The binder covered a surface of the target, a glutathione S-transferase domain-containing protein, where hydrophobic side chains from a helix and nearby strands lay among charged residues, histidines and prolines.

Target sequence: MPKLPHIVHITERSLWEAAREAGTYEVSTRGRTLQEEGFIHFSTREQLPRIAALLYGDYEGPDELVVLVVDPALLGVPVRYDAMPPHGEEFPHVYGPVRVDAVVDVEPWG

Starting sequence of the 68-residue minibinder: QYSERELRRLFRQAAREYRRRYPNSPLEFFDLITLDDLLERGMSIDDAVRRVRRIRRAADRAERRAAQ

Computed backbone of the complex, before any changes:
Amino acid sequence: MPKLPHIVHITERSLWEAAREAGTYEVSTRGRTLQEEGFIHFSTREQLPRIAALLYGDYEGPDELVVLVVDPALLGVPVRYDAMPPHGEEFPHVYGPVRVDAVVDVEPWG
Amino acid sequence: QYSERELRRLFRQAAREYRRRYPNSPLEFFDLITLDDLLERGMSIDDAVRRVRRIRRAADRAERRAAQ
């Protein structure tokens, strides 16, 4: 069976480091949490360059941006590919906290 | 019509304008995508910003009703 495609999430290094201490990562997008949104927004690798530009194109913070690479088989919570009208493009949504063990790689962005 | 570089510049300008007009309403994930799509289709910054705001307000109202 081919391995399920990894899904990716761009974030600030400090948020990832805090999650490593806590055991889970729970930030959905800039300004919203898993609890507020009900899920964490992810992207495919193909979607990531555009999403990074939209979310972080104006980013001037001192922190490094990193990409969390997640194996969906390790998550233990549902993953659904959803779109929100008026769009047809679907994005992976993770319906629960991301266990740090599900993060199989952390790549620098940029 | 726009190159990726040109569209990214146009998007940043529009996002700044949106945040300036609506400082208490952050652009959420799909708002960013909608704004980018509208600009790519040739909508002016002013019109795109107003359209995204209208869509966001409608979504917020629908979410409040579903929570009741």
């Amino acid at each position: 069976m081919p391995k399920l495609p990894h899904i990716v999430h761009i974030t600030e290094r400090s948020l990832w480091e805090a999650a490593r201490e806590a055991g889970t990562y729970e930030v959905s997008t800039r300004g919203r949490t898993l609890q507020e949104e009900g899920f964490i927004h992810f992207s495919t690798r193909e979607q990531l360059p555009r999403i990074a530009a939209l979310l972080y194109g104006d980013y001037e913070g001192p922190d490094e941006l990193v990409v969390l690479v997640v194996d969906p088989a390790l998550l233990g919570v549902p993953v659904r590919y959803d779109a929100m009208p008026p769009h047809g493009e679907e994005f992976p949504h993770v319906y629960g906290p991301v266990r740090v063990d599900a993060v199989v790689d952390v790549e620098p962005w940029g | 019509q726009y190159s990726e570089r040109e569209l990214r510049r146009l998007f940043r300008q529009a996002a700044r304008e949106y945040r300036r007009r609506y400082p208490n309403s952050p652009l959420e994930f799909f708002d960013l995508i909608t704004l980018d799509d509208l600009l790519e289709r040739g909508m002016s910054i002013d019109d795109a910003v107003r359209r995204v705001r209208r869509i966001r307000r409608a979504a917020d109202r629908a979410e409040r009703r579903a929570a009741q």

All structures and outcomes described here were predicted by computation, and none was tested experimentally. Each trial changed the binder and was compared with the parent sequence, the best design up to that point.

Trial 1 combined Glu28 to Arg, in a binder loop, with Asp37 to Tyr, in the second helix. The old residues formed salt bridges with target Arg32 and Arg50, respectively. The variant showed essentially unchanged predicted binding and was not kept. Both bridges disappeared, while Arg28 still lay against target Arg32 and Tyr37 met target Pro86 and His87. The separate effects could not be resolved from this pair.

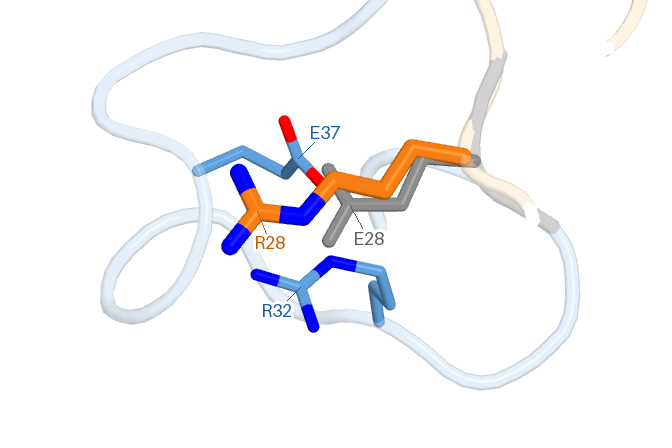
Glu28 to Arg, with the old side chain in gray, the new one in orange and target Arg32 and Glu37 in blue. In every panel, a dashed line is a polar contact in that particular model; only those that persist from model to model count as bonds in the text.

Trial 2 changed Phe11, which rested on target Leu54 from the first helix, to Val. The predicted effect on binding was strongly unfavorable. No reliable bound arrangement emerged; valine was probably too short to cover the leucine as the ring had.

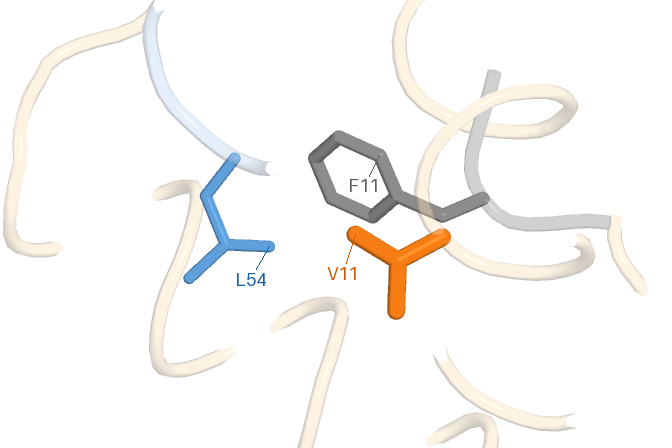
Phe11 to Val, beside target Leu54.

Trial 3 changed Phe29 to Leu in the second helix, where the ring touched target Thr29, His41, Ile51 and Phe91. The computed verdict was favorable, and the variant became the parent sequence. Leucine exchanged target Phe91 for Leu55, and binder Phe30, Ile33 and Asp37 gained contacts along target Met84 to Pro86. A smaller hydrophobic side chain may have let the helix settle more comfortably.

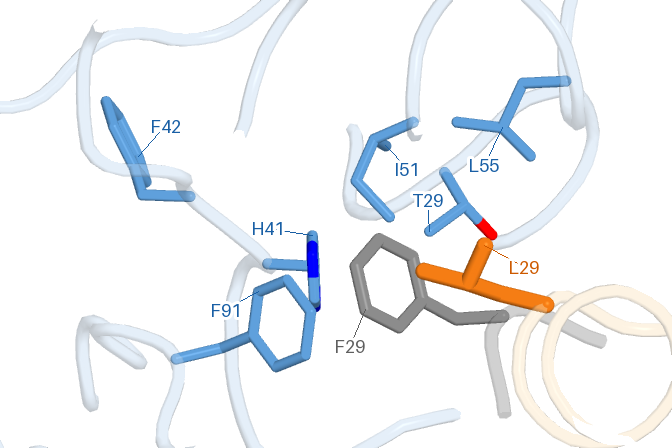
Phe29 to Leu, among target Thr29, His41, Ile51, Leu55 and Phe91.

Trial 4 changed Ile33, a second-helix residue touching target Ile51, Met84 and Phe91, to Leu. Carrying this change, the binder was about level with the parent sequence in predicted binding, and Ile33 stayed. Leucine touched target Leu54 and Met84, and binder Asp37 lost its bridge to target Arg50. Gains and losses apparently balanced.

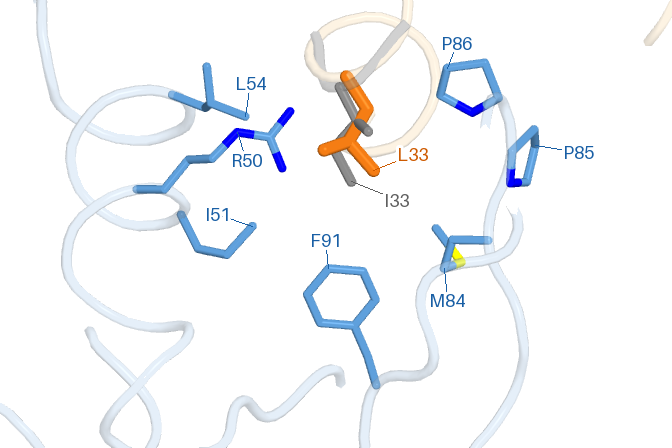
Ile33 to Leu, among target Ile51, Leu54, Met84 and Phe91.

Trial 5 changed Glu28 to Lys. The glutamate paired with target Arg32 but also lay near the negatively charged target Glu37. The variant was predicted to bind more strongly than the parent sequence and replaced it. Lysine bridged to Glu37 while still lying against Arg32, suggesting that complementing the acid mattered more than avoiding the nearby positive charge.

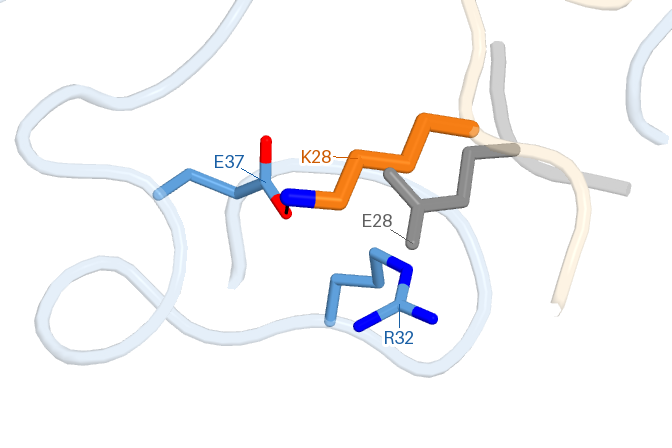
Glu28 to Lys, beside target Arg32 and Glu37.

Trial 6 changed the new Lys28, in contact with target Arg32 and Glu37, to Arg. This variant showed better predicted binding and became the parent sequence, now carrying Arg28 and Leu29. Arginine kept the same partners, and binder Arg8 gained contact with target Ala53. The contacts did not clearly explain the gain, although the flat guanidinium group may have stacked better against Arg32.

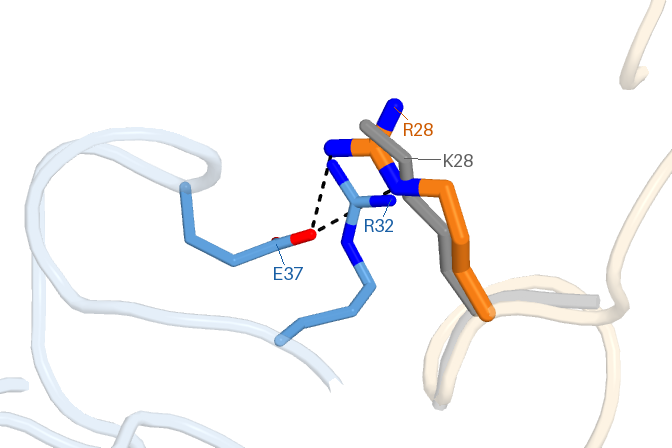
Lys28 to Arg, beside target Arg32 and Glu37.

Trial 7 repeated Ile33 to Leu in this background, where isoleucine still touched target Ile51, Met84 and Phe91. The modelled effect was unfavorable. Leucine again met target Leu54 and Met84, and binder Asp37 again lost its salt bridge. This time binder Leu29 also left target Ile51, which may explain why a previously neutral change carried a cost.

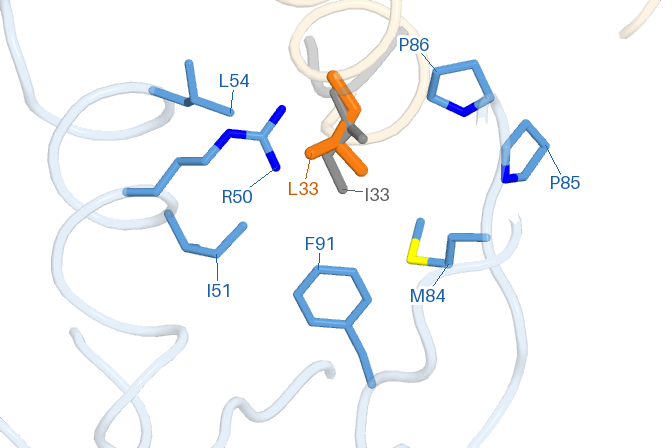
Ile33 to Leu, with target Arg50, Ile51, Leu54, Met84 and Phe91.

Trial 8 changed Asp36 to Gln. From the second helix, the aspartate bridged to target Arg50 and touched target Leu54. The computed verdict was strongly unfavorable. Glutamine kept both partners but offered Arg50 only a hydrogen bond, so a longer, neutral side chain seemed a poor substitute for the charge pair.

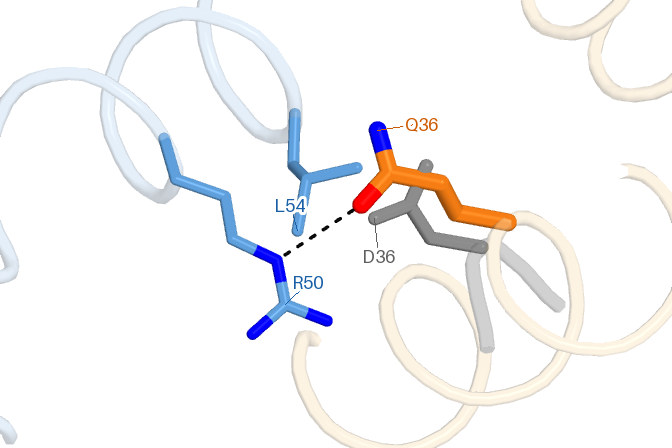
Asp36 to Gln, beside target Arg50 and Leu54.

Trial 9 changed Ile33, seated against target Ile51, Met84 and Phe91, to Trp. With this change, the binder was impaired in predicted binding. The indole reached target Arg50, Ile51, Leu54, His87 and Phe91, but binder Leu29 and Phe30 lost contact with target Thr29 and Met84, respectively. Its bulk probably disturbed its neighbors despite its own wider reach.

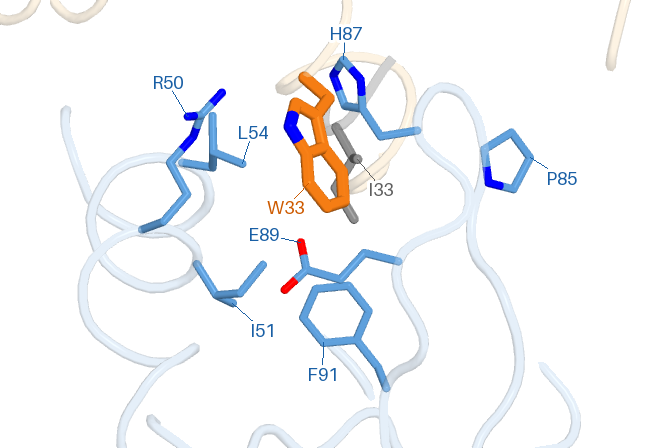
Ile33 to Trp, among target Arg50, Ile51, Leu54, His87 and Phe91.

Trial 10 combined Arg28 to Lys with Asp36 to Glu, at positions bridged to target Glu37 and Arg50, respectively. The variant was predicted to bind far less strongly than the parent sequence. Both bridges survived, but binder Asp37 lost target Arg50 and binder Ile33 lost target Ile51. Lys28 alone had trailed Arg28 by a smaller margin, suggesting that the longer acid at position 36 added to the penalty.

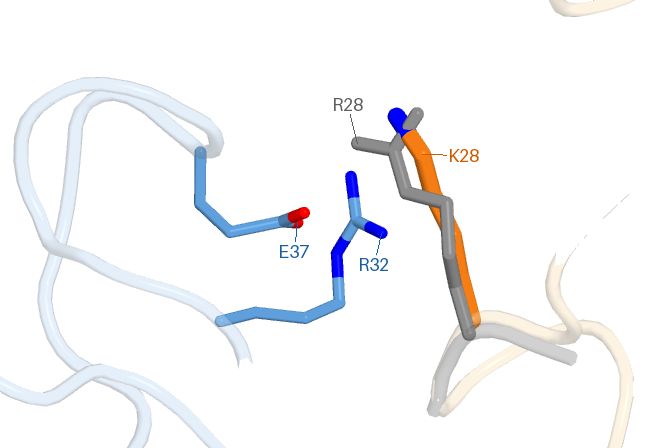
Arg28 to Lys, beside target Arg32 and Glu37.

Trial 11 changed Leu32, a second-helix residue lying against target Leu54, to Arg. The variant showed much poorer predicted binding. It could not be placed reliably on the target, plausibly because a charge had entered a hydrophobic contact.

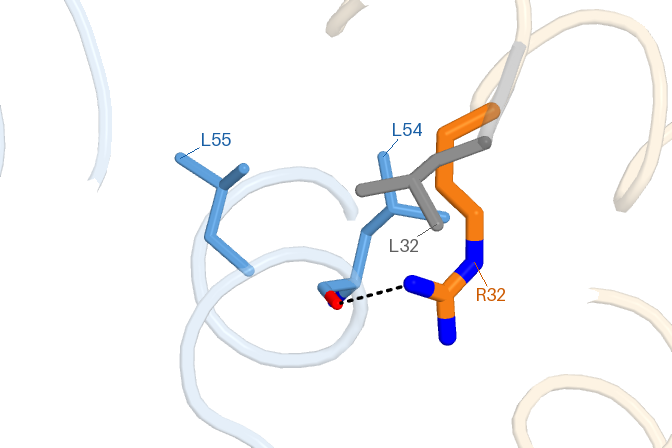
Leu32 to Arg, beside target Leu54 and Leu55.

Trial 12 changed Phe11, the first helix's contact with target Leu54, to Tyr. The predicted effect was strongly unfavorable. Tyrosine kept that contact and added a hydrogen bond to the Leu54 backbone, so the contacts did not explain the loss. Removing water from the hydroxyl may have cost more than the bond returned.

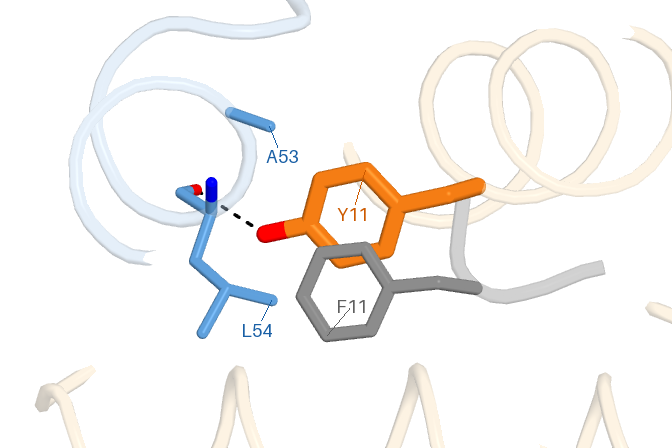
Phe11 to Tyr, beside target Ala53 and Leu54.

Trial 13 changed Asp37, which bridged to target Arg50, to Tyr on its own. The computed verdict was unfavorable. The ring lay against target Pro86 and His87, apparently a poor exchange for the small acid. In trial 1, a benefit from Arg28 may therefore have masked a cost from Tyr37.

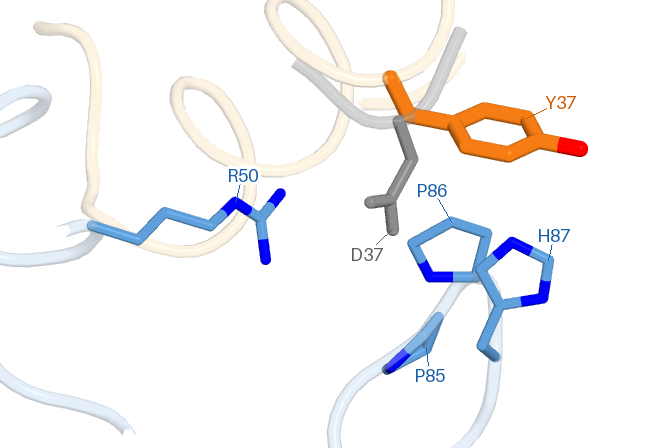
Asp37 to Tyr, with target Arg50, Pro86 and His87.

Trial 14 changed Asp36, the partner of target Arg50 and Leu54, to Ala. Carrying alanine, the binder was weaker in predicted binding. The salt bridge vanished, the methyl group only grazed Leu54, and the binder shifted. New first-helix contacts, including a bridge from binder Arg16 to target Glu60, may have made the loss milder than with glutamine.

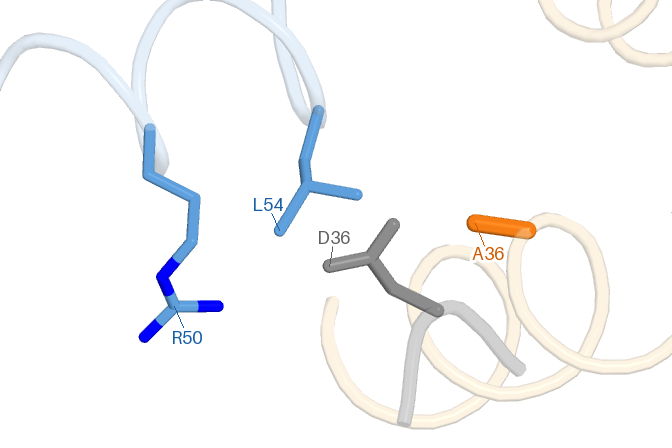
Asp36 to Ala, beside target Arg50 and Leu54.

Trial 15 changed the same Asp36, paired with target Arg50, to Pro. The variant was expected to bind far less strongly than the parent sequence. No dependable complex was obtained. Besides removing the charge, proline lacks a backbone amide hydrogen and probably distorted the second helix.

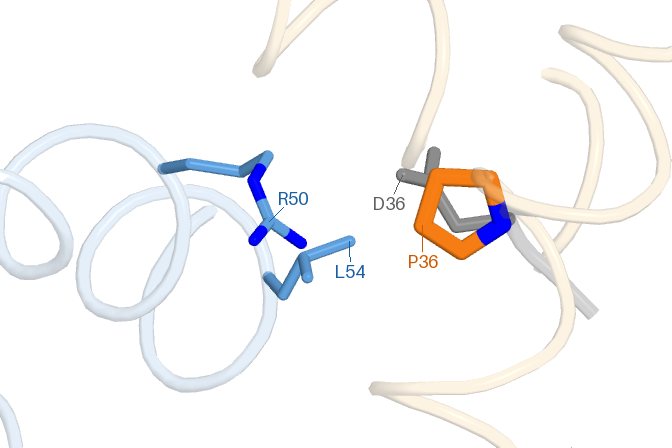
Asp36 to Pro, beside target Arg50 and Leu54.

Trial 16 changed Leu29, then nestled among target Thr29, His41, Ile51, Leu55 and Met84, to Ser. The variant showed much poorer predicted binding. Its position on the target was uncertain; a small polar residue presumably left this largely hydrophobic pocket unfilled.

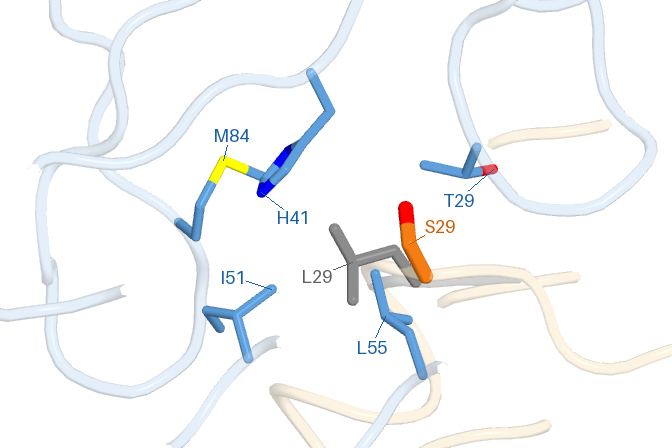
Leu29 to Ser, among target Thr29, His41, Ile51, Leu55 and Met84.

Trial 17 changed Leu29, in that same pocket, to Tyr. The modelled effect was strongly unfavorable. Tyrosine retained target His41, Ile51 and Leu55 but lost Thr29 and Met84. Together with the phenylalanine and serine results, this suggested a pocket suited to a medium-sized, nonpolar side chain.

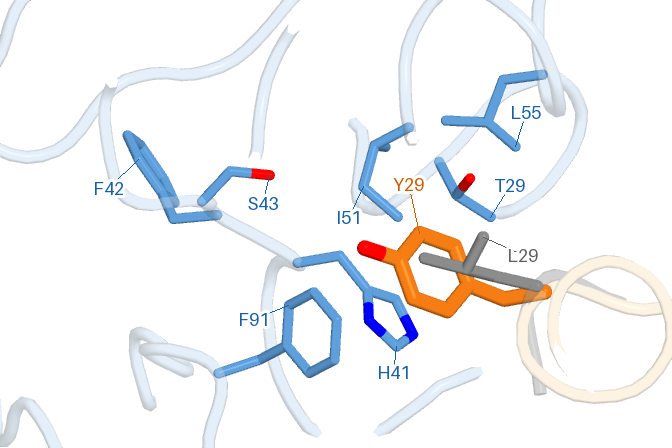
Leu29 to Tyr, among target Thr29, His41, Ile51, Leu55 and Phe91.

Trial 18 changed Asp37, paired with target Arg50, to Val. The computed verdict was strongly unfavorable. Valine touched only target His87. Like tyrosine, it removed an acid from a polar site, and its branching near the backbone may also have weakened the helix.

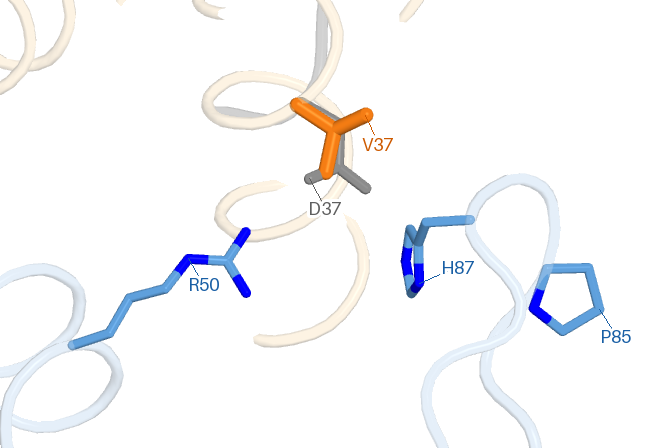
Asp37 to Val, with target Arg50, Pro85 and His87.

Trial 19 combined Phe30 to Ala with Ile33 to Leu in the second helix. Phe30 lay across target Met84, Pro85 and Pro86, and Ile33 touched target Ile51, Met84 and Phe91. Carrying both, the binder was improved in predicted binding, and the pair was kept. Ala30 touched only Pro85, while Leu33 met target Leu54 and Met84. Binder Asp37 traded target Arg50 for a hydrogen bond to target His87, and binder Arg19 bridged to target Asp58. Since Leu33 alone had impaired the same parent sequence, Ala30 made the difference in this pairing, perhaps by giving the helix room to settle. Ala30 was never tested alone.

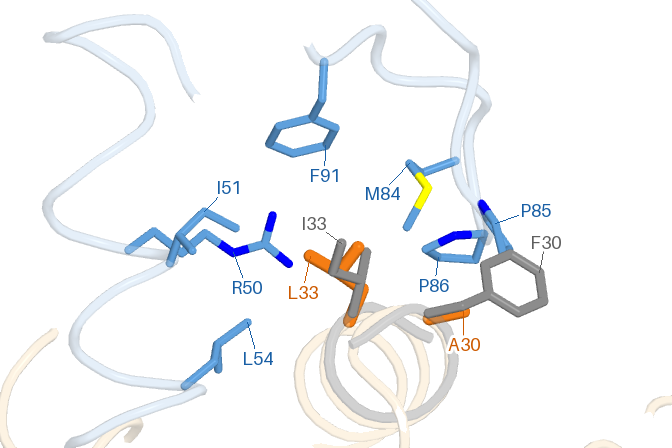
Ile33 to Leu and Phe30 to Ala, with target Ile51, Leu54, Met84, Pro85, Pro86 and Phe91.

This variant was the best overall, with predicted binding far better than that of the start, from which it differed by Arg28, Leu29, Ala30 and Leu33.

Final sequence: QYSERELRRLFRQAAREYRRRYPNSPLRLADLLTLDDLLERGMSIDDAVRRVRRIRRAADRAERRAAQ

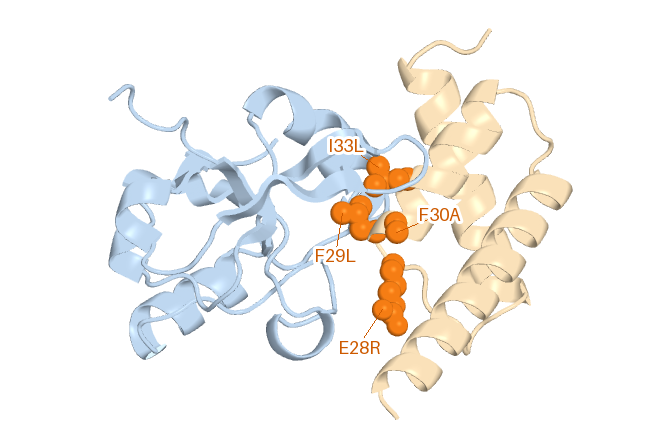
The whole final complex, with the target in pale blue, the binder in pale orange and the side chains that differ from the start as orange spheres.

Overall, the predictions favored a hydrophobic center of well-matched size: binder Phe11 and Leu32 against target Leu54, and binder Leu29 in the pocket beside target His41 and Leu55. Leucine at binder position 33 was preferred only alongside the small Ala30. Around this center, they favored a short acid at position 36 facing target Arg50, aspartate at position 37 within reach of target Arg50 or His87, and a positive residue, preferably arginine, at position 28 against target Arg32, although its bridge to target Glu37 was not seen in the final complex. They disfavored small or hydroxyl-bearing replacements at binder positions 11 and 29, arginine at 32, tryptophan at 33, and loss of either acid at 36 or 37, even when the replacement made new contacts.